# Fitting a nanobody to a SnoaL-like domain

This site asks a binder to cover exposed methionine and aromatic side chains while also satisfying the arginine, glutamines and acidic residues around them. Burying the greasy part is favorable, but polar groups that lose their water need new partners. The target is a SnoaL-like domain protein from Roseobacteraceae, and the binder is a nanobody. All structures and outcomes here are computed predictions, untested by experiment.

Target sequence: MSDAIIQFFAAWGMEDAEARATSIRDSVAPAFHYLDPRTPEPISSFDDLVAYVAMYTQFAPGASAEVRNLSETSGHFRATVAFCMADGQVQMGQYFIECDTDNRPLRLIGFAGLGDPA

Starting nanobody: DVQLVESGGGLVQAGGSLRLSCAASGFTFRVLYMYWGRQAPGKGREWVSGIDGAIDGAYYASSVKGRFTISRDNAKNTLYLQMNNLKPEDTALYYCATMSATFGGRLKVYEYWGQGTQVTVSS

Modelled complex:
């Protein structure tokens, strides 16, 4: 189990901006690429990723993100993440994550929801 | 130029309703988050309700959940806040805000606020 993946998502719920930035830097690989449904192009610098996560914390005060399930195939992970809103709503997402040789996220690709079949 | 113009505020009796509108213009790239905030006299800003366009999520502060409904009309580029069962403690300047970003190279965050519309709820 990758503690770095859990640490990364835990940062999405940190209110203290300096602690949040430190936690993000400590969790992702230096050459990381981050994508989710809001990012038409990859985020690939720490400062940009920190700014991106900060927008979420301002938009959703009191929200958090929790890894609910983590499975692995040959250095690639599927993380099922619960984004828990302050109003009690839970928004589910899934991330495909490739880690580097130090087990830090190198590529993170997020999807909204759980992939409900039509 | 991006502009956010709120309207629909006014004086209303407790238990009454108001519908706020925020007309948005001048956007050239996707707005990621939209929300309503309020500021009562002598108090700090309070987040009220937000909408996340990527997942169609609408979220509320506990103090307004069940009474307020946020929505948007993408064709009119307008954000709404339906406020029902208003209470004197809802008295505040209500403002809308948006957050957008450009990607590629360096990420640039753009935050825009309206001037606000006053809501006054009498007992």
């Amino acid at each position: 189990m990758s503690d770095a993946i859990i640490q990364f998502f835990a940062a999405w719920g940190m209110e203290d901006a300096e602690a949040r930035a430190t936690s993000i830097r400590d969790s992702v690989a230096p050459a990381f690429h981050y994508l989710d449904p809001r990012t038409p192009e990859p985020i690939s610098s720490f400062d940009d990723l920190v700014a991106y996560v900060a927008m979420y914390t301002q938009f959703a005060p009191g929200a958090s993100a929790e890894v609910r399930n983590l499975s692995e195939t040959s250095g690639h992970f599927r993380a099922t993440v619960a984004f828990c809103m302050a109003d009690g709503q839970v928004q589910m997402g899934q991330y495909f994550i490739e880690c580097d040789t130090d087990n830090r996220p190198l590529r993170l690709i997020g999807f909204a929801g759980l992939g409900d079949p039509a | 130029d991006v502009q956010l113009v709120e309207s629909g505020g006014g004086l209303v009796q407790a238990g009454g309703s108001l519908r706020l509108s925020c007309a948005a213009s001048g956007f050239t790239f996707r707005v990621l988050y939209m929300y309503w905030g309020r500021q009562a006299p002598g108090k700090g800003r309070e987040w009220v309700s937000g909408i996340d366009g990527a997942i169609d999520g609408a979220y509320y502060a506990s103090s307004v959940k069940g009474r307020f409904t946020i929505s948007r009309d993408n064709a009119k580029n307008t954000l709404y806040l339906q406020m029902n069962n208003l209470k004197p403690e809802d008295t505040a300047l209500y403002y809308c805000a948006t957050m957008s970003a450009t990607f590629g190279g360096r990420l640039k965050v753009y935050e825009y606020w309206g001037q606000g519309t006053q809501v006054t709820v009498s007992s």

Numbering runs sequentially along each chain, without an antibody scheme. Each variant is built on and compared with the template, the best design so far. Target residues are marked as such; all others belong to the binder.

## 1. L32→D/A58→K/Y59→R

L32 in CDR1 rests on target M55. In CDR2, the A58 backbone hydrogen-bonds to target Q89, while Y59 covers target F59, M85, Q89 and Q91, hydrogen-bonding to the last. The variant is predicted to impair binding severely. No reliable pose emerges; placing charges against nonpolar surface is a plausible cause.

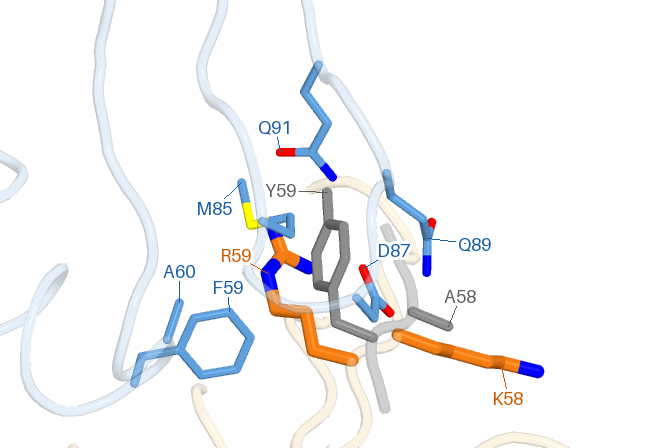
Y59→R and A58→K near target F59, M85, Q89 and Q91, with old side chains gray, new ones orange and target residues blue. Only one of the repeated predictions is pictured each time, with dashes for its possible hydrogen bonds; a bond that most other predictions lack is treated as absent in the text.

## 2. L32→V/Y59→L

Smaller hydrophobes replace L32, on target M55, and Y59, on the patch around target F59. This pair is predicted to improve binding and becomes the template. V32 touches target R38 as well as M55. L59 keeps target F59, M85 and Q91 without the hydrogen bond, suggesting that this bond is dispensable.

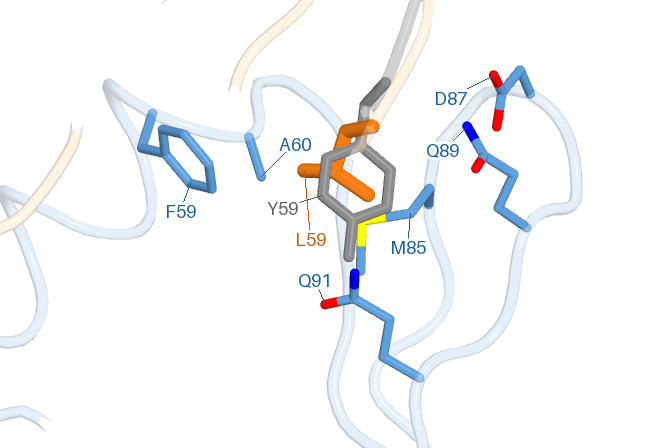
Y59→L beside target F59, M85 and Q91.

## 3. G104→S/E111→D

In CDR3, the G104 backbone hydrogen-bonds to target E41, and E111 grazes target Q58. Together the swaps are predicted to impair binding. D111 still grazes its neighbor, but S104 has no lasting contact, perhaps because the backbone bond needs glycine's flexibility.

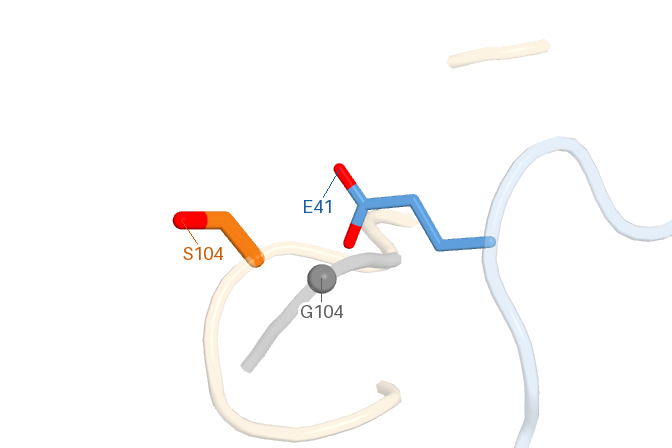
G104→S beside target E41.

## 4. G57→S/F103→Y/V109→Y

G57 skims target Q91, F103 lies against target T39, P40 and Y52, and V109 meets target M55. The prediction is impaired binding. S57 gains a hydrogen bond to target Q91 and Y109 adds target Y52, but Y103 disengages and L107 loses its backbone bond to target D48. The losses apparently outweigh the gains.

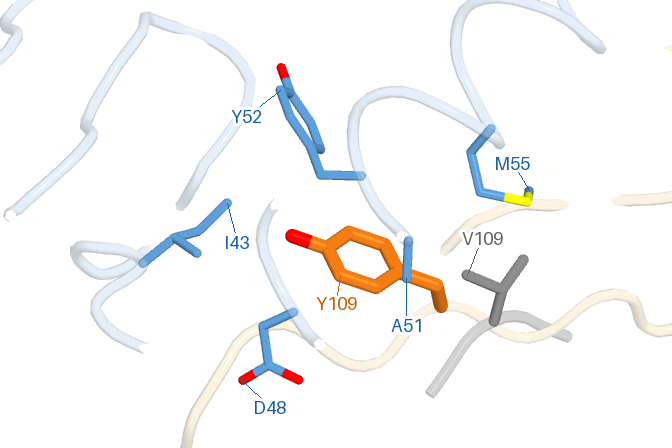
V109→Y among target A51, Y52 and M55.

## 5. D52→G/L59→I/F103→W

D52 in CDR2 forms a salt bridge with target R38, L59 covers target F59, M85 and Q91, and F103 sits by target P40. Binding is predicted to be greatly impaired, and the model finds no dependable pose. Removing the arginine's countercharge may contribute, as may reshaping either hydrophobe.

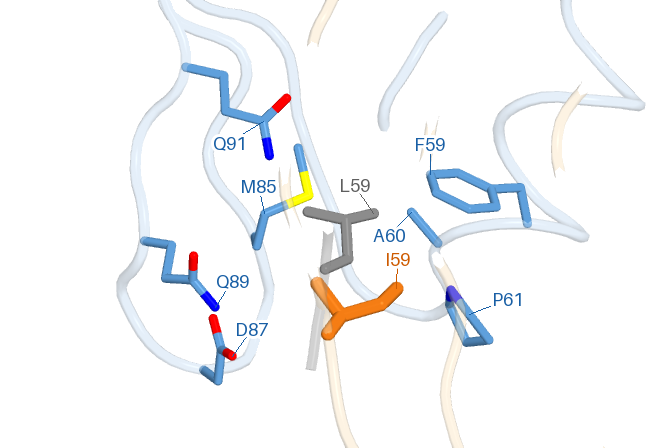
L59→I near target F59, M85 and Q91.

## 6. I55→F/L107→A

I55 in CDR2 nestles against target P37 and A112. L107 in CDR3 contacts target I43, D48, A51 and Y52. The variant is predicted to impair binding sharply. Its placement is uncertain, but phenylalanine could crowd one patch while alanine leaves the other uncovered.

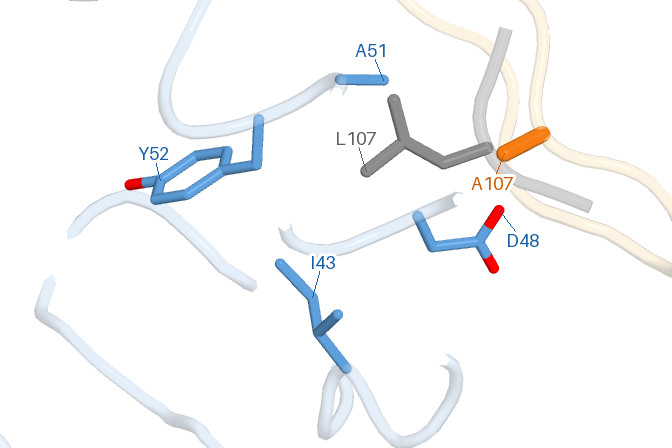
L107→A, overlaid on the template's pose, with target I43, D48, A51 and Y52.

## 7. I55→F/L59→H

Rings replace I55, beside target P37 and A112, and L59, beside target F59, M85 and Q91. A large impairment of binding is predicted, again without a trustworthy pose. Phenylalanine at 55 is now a recurring suspect, though polar histidine may also suit its greasy surroundings poorly.

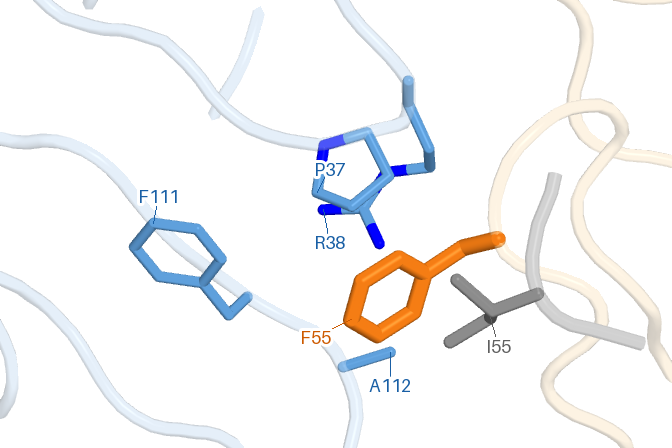
I55→F near target P37, R38, F111 and A112.

## 8. F29→A/M34→E/A58→T

In CDR1, F29 has no stable target contact and M34 only brushes target F59; A58 lightly touches target Q89 and Q91. The swaps are predicted to improve binding, and all carry forward. The T58 backbone bonds to target Q89, framework W47 regains target P61, and D52 reaches target F59. A29 and E34 add no contacts, so their role is unexplained.

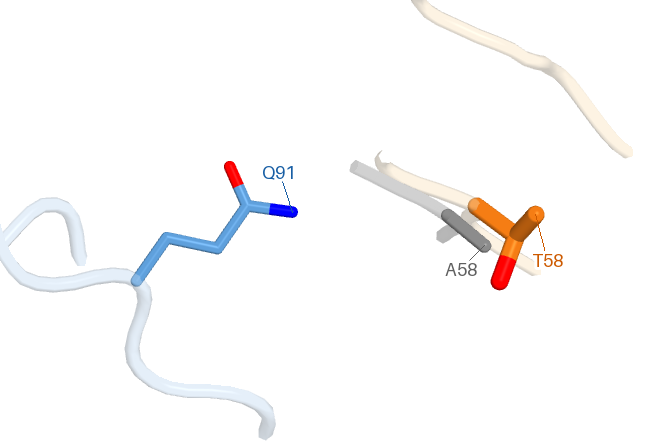
A58→T beside target Q91.

## 9. G57→A/F103→L

G57 sits at the edge of target Q91, while F103 spans target T39, P40 and Y52. This combination is predicted to impair binding heavily. A57 remains marginal, whereas L103 shifts to target P40 and E41, and A101 loses target M55. Losing the ring probably unsettles CDR3.

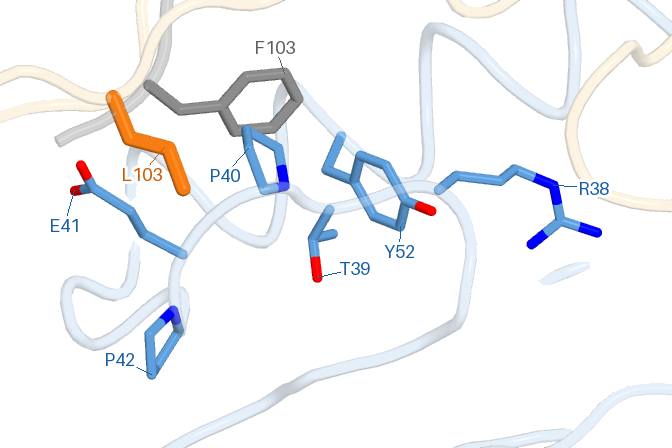
F103→L among target T39, P40, E41 and Y52.

## 10. S100→M/G104→N/V109→Y

S100 grazes target M55, G104 grazes target E41, and V109 leans on target M55. The variant is predicted to impair binding. M100 and N104 find no steady partner. Y109 keeps the methionine, but A101 loses it and F103 leaves target Y52, so the added bulk may displace neighbors.

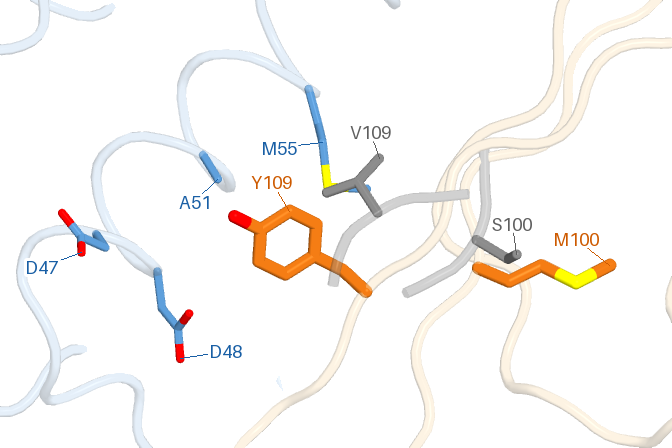
V109→Y and S100→M near target D48, A51 and M55.

## 11. Y33→L/G50→Y

Y33 in CDR1 hydrogen-bonds to target R38 and lies against target R38, M55, Y56 and F59. G50 in CDR2 just reaches target F59. Predicted binding is severely impaired, with no settled pose. Leucine cannot supply the hydrogen bond, and a ring at 50 may overfill the center.

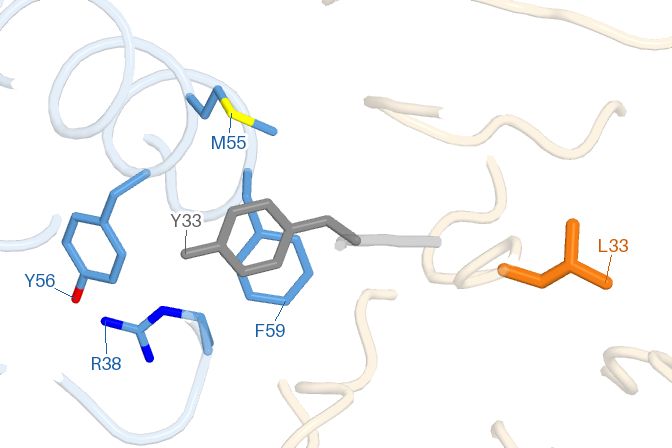
Y33→L, overlaid on the template's pose, with target R38, M55, Y56 and F59.

## 12. M99→I/S100→A/E111→Y

M99 in CDR3 contacts target M55, Q58 and F59, S100 skims target M55, and E111 now hydrogen-bonds to target Q58. These swaps are predicted to improve binding and enter the template. I99 keeps the same partners, A100 has none, and Y111 lies against target Q58. Framework S62 takes over target D87 from K65. A stiffer hydrophobe and a ring over the glutamine may both help.

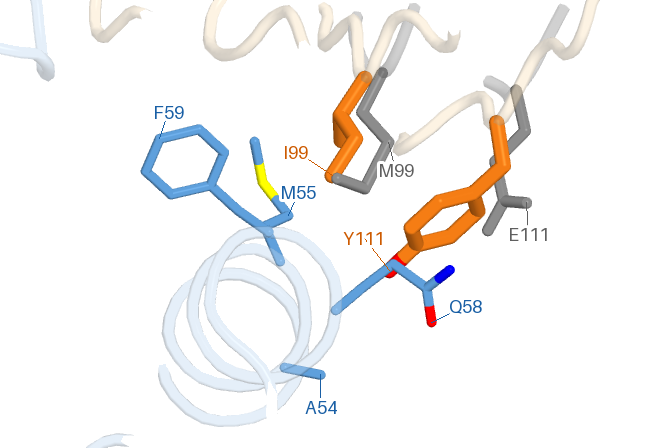
M99→I and E111→Y beside target M55, Q58 and F59.

## 13. G57→A/L59→Y

G57 brushes target Q91, and L59 rests on target F59, M85 and Q91. Improved binding is predicted, making this the template. Y59 covers target F59 and M85, A57 stays peripheral, and I55 gains target Q91, perhaps through a snugger CDR2. Leucine and tyrosine each win alongside another swap, so neither is shown to be superior.

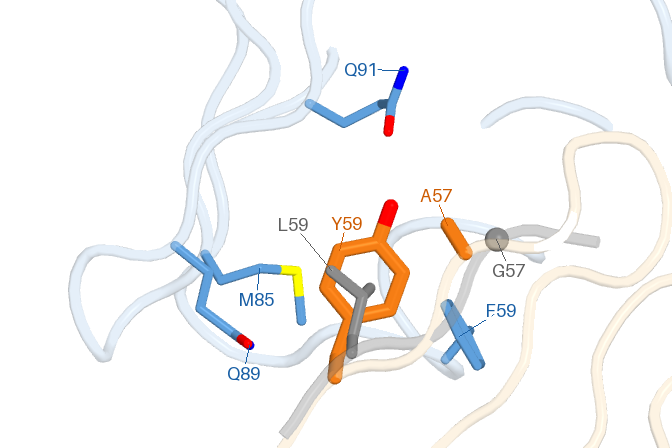
L59→Y and G57→A near target F59, M85 and Q91.

## 14. G50→V/A54→E/Y59→T

G50 lies just within reach of target F59, A54 touches target R38, and Y59 covers target F59 and M85. The set is predicted to impair binding strongly. V50 presses on target F59, E54 meets target P37 and R38, and T59 touches target M85 and D87. The hydrogen bonds from Y33 to target R38 and from Y35 to target Q58 vanish, suggesting a distorted core.

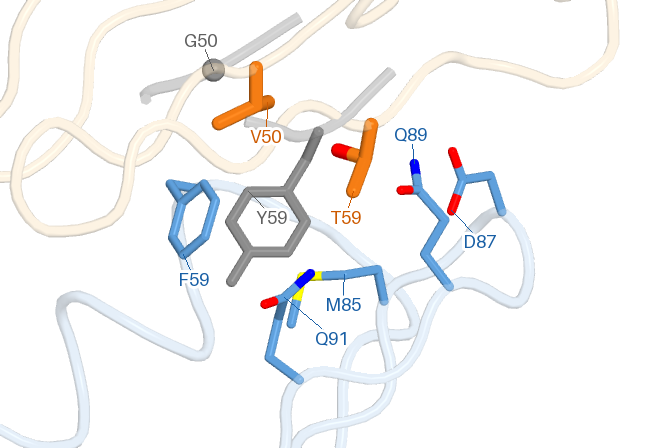
Y59→T and G50→V near target F59, M85 and D87.

## 15. I55→V/L107→Y

I55 contacts target P37, Q91 and A112. L107 lies along target D48, A51 and Y52, its backbone bonded to the aspartate. Binding is predicted to be much impaired. V55 only skims target R38 and A112, and Y107 keeps just target D48, without the bond. Both positions seem sensitive to size and shape.

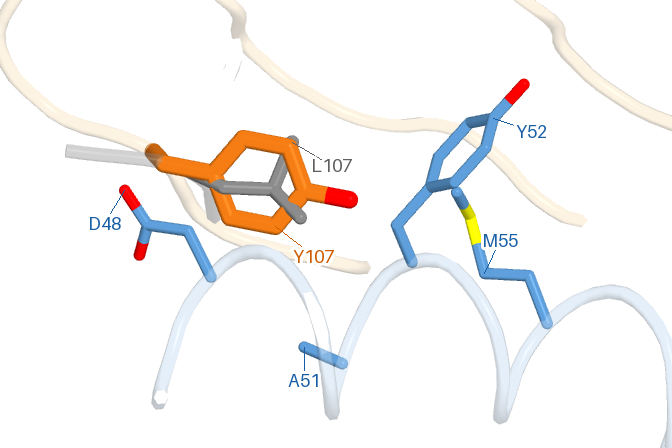
L107→Y beside target D48, A51 and Y52.

## 16. Y33→A/Y59→R/G104→A

Y33 spans target R38, M55, Y56 and F59, Y59 meets target F59 and M85, and G104 brushes target E41. The swaps are predicted to impair binding greatly. A33 retains only target F59, R59 retains only target M85, and A104 stays marginal. Y35 and W47 also lose their hydrogen bonds to the target, so the missing rings may have braced the core.

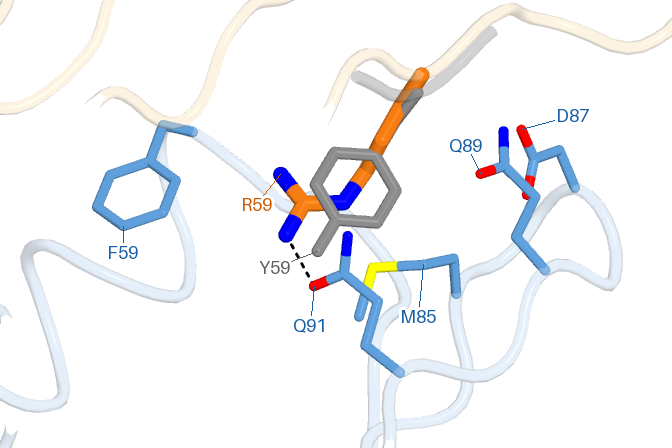
Y59→R near target F59, M85 and D87.

## 17. T102→D/R106→G

In CDR3, T102 has no persistent partner, and R106 by now only grazes target D48. Predicted binding is essentially unchanged, and the template stays. D102 and G106 are just as detached, suggesting that this template does not rely on the salt bridge R106 makes in the starting design.

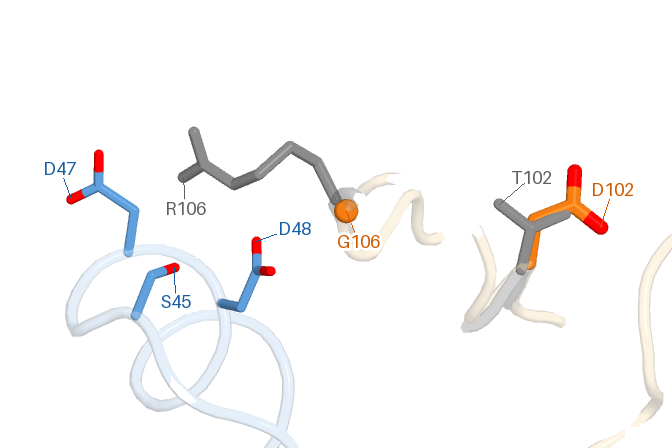
R106→G and T102→D near target S45, D47 and D48.

## 18. F103→M/Y111→E

F103 rests on target T39, P40 and Y52, and Y111 on target Q58. The pair is predicted to impair binding sharply. M103 loses target T39, E111 hardly reaches target Q58, and Y35 loses its bond to that glutamine. Flat rings probably cover these surfaces better, though the two effects cannot be separated.

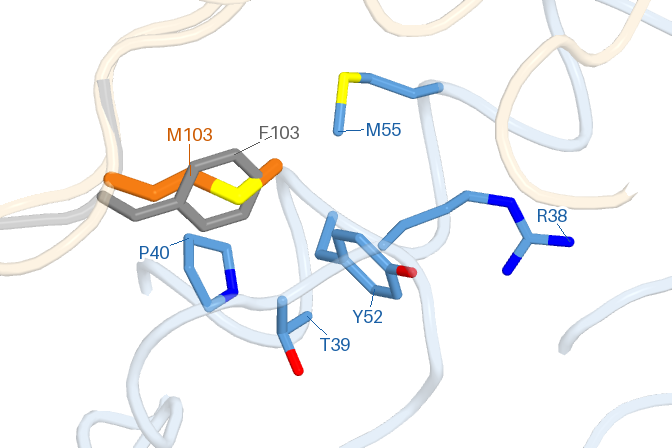
F103→M among target T39, P40 and Y52.

## What the target favors

Variant 13 is the best overall and is predicted to bind far better than the start. It carries F29→A/L32→V/M34→E/G57→A/A58→T/M99→I/S100→A/E111→Y.

Final sequence: DVQLVESGGGLVQAGGSLRLSCAASGFTARVVYEYWGRQAPGKGREWVSGIDGAIDATYYASSVKGRFTISRDNAKNTLYLQMNNLKPEDTALYYCATIAATFGGRLKVYYYWGQGTQVTVSS

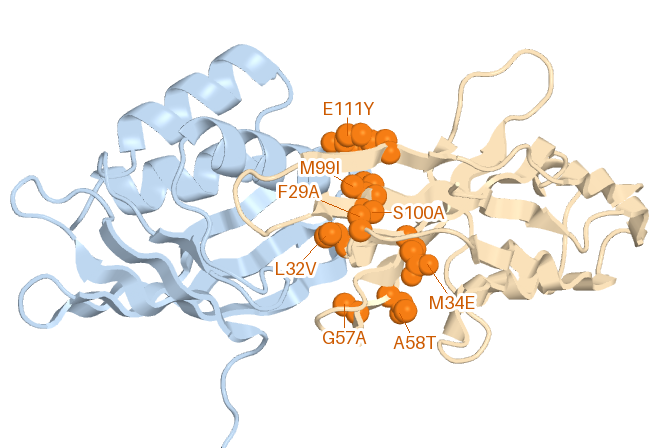
The final complex, with the target pale blue, the binder pale orange and side chains that differ from the start as orange spheres.

The predictions favor a nonpolar cover over target M55 and F59, built from Y33, compact side chains at 32, 99, 101 and 109, and tyrosine or leucine at 59. Polar partners surround it: D52 and Y33 for target R38, Y35 for target Q58, and W47 for the backbone of target F59. At the edges, the favored fit uses isoleucine at 55, phenylalanine at 103, leucine at 107 and tyrosine at 111.

Variants fare worse with charged or small polar residues at 59, with side chains replacing glycine at 50 or 104, with tyrosine at 109, or with resized residues at 33, 55, 103 or 107. Because swaps always come in groups, these warnings are inferences. Across the variants, the predictions reward small refinements that preserve the central hydrogen bonds, while new contacts gained at their expense do not pay.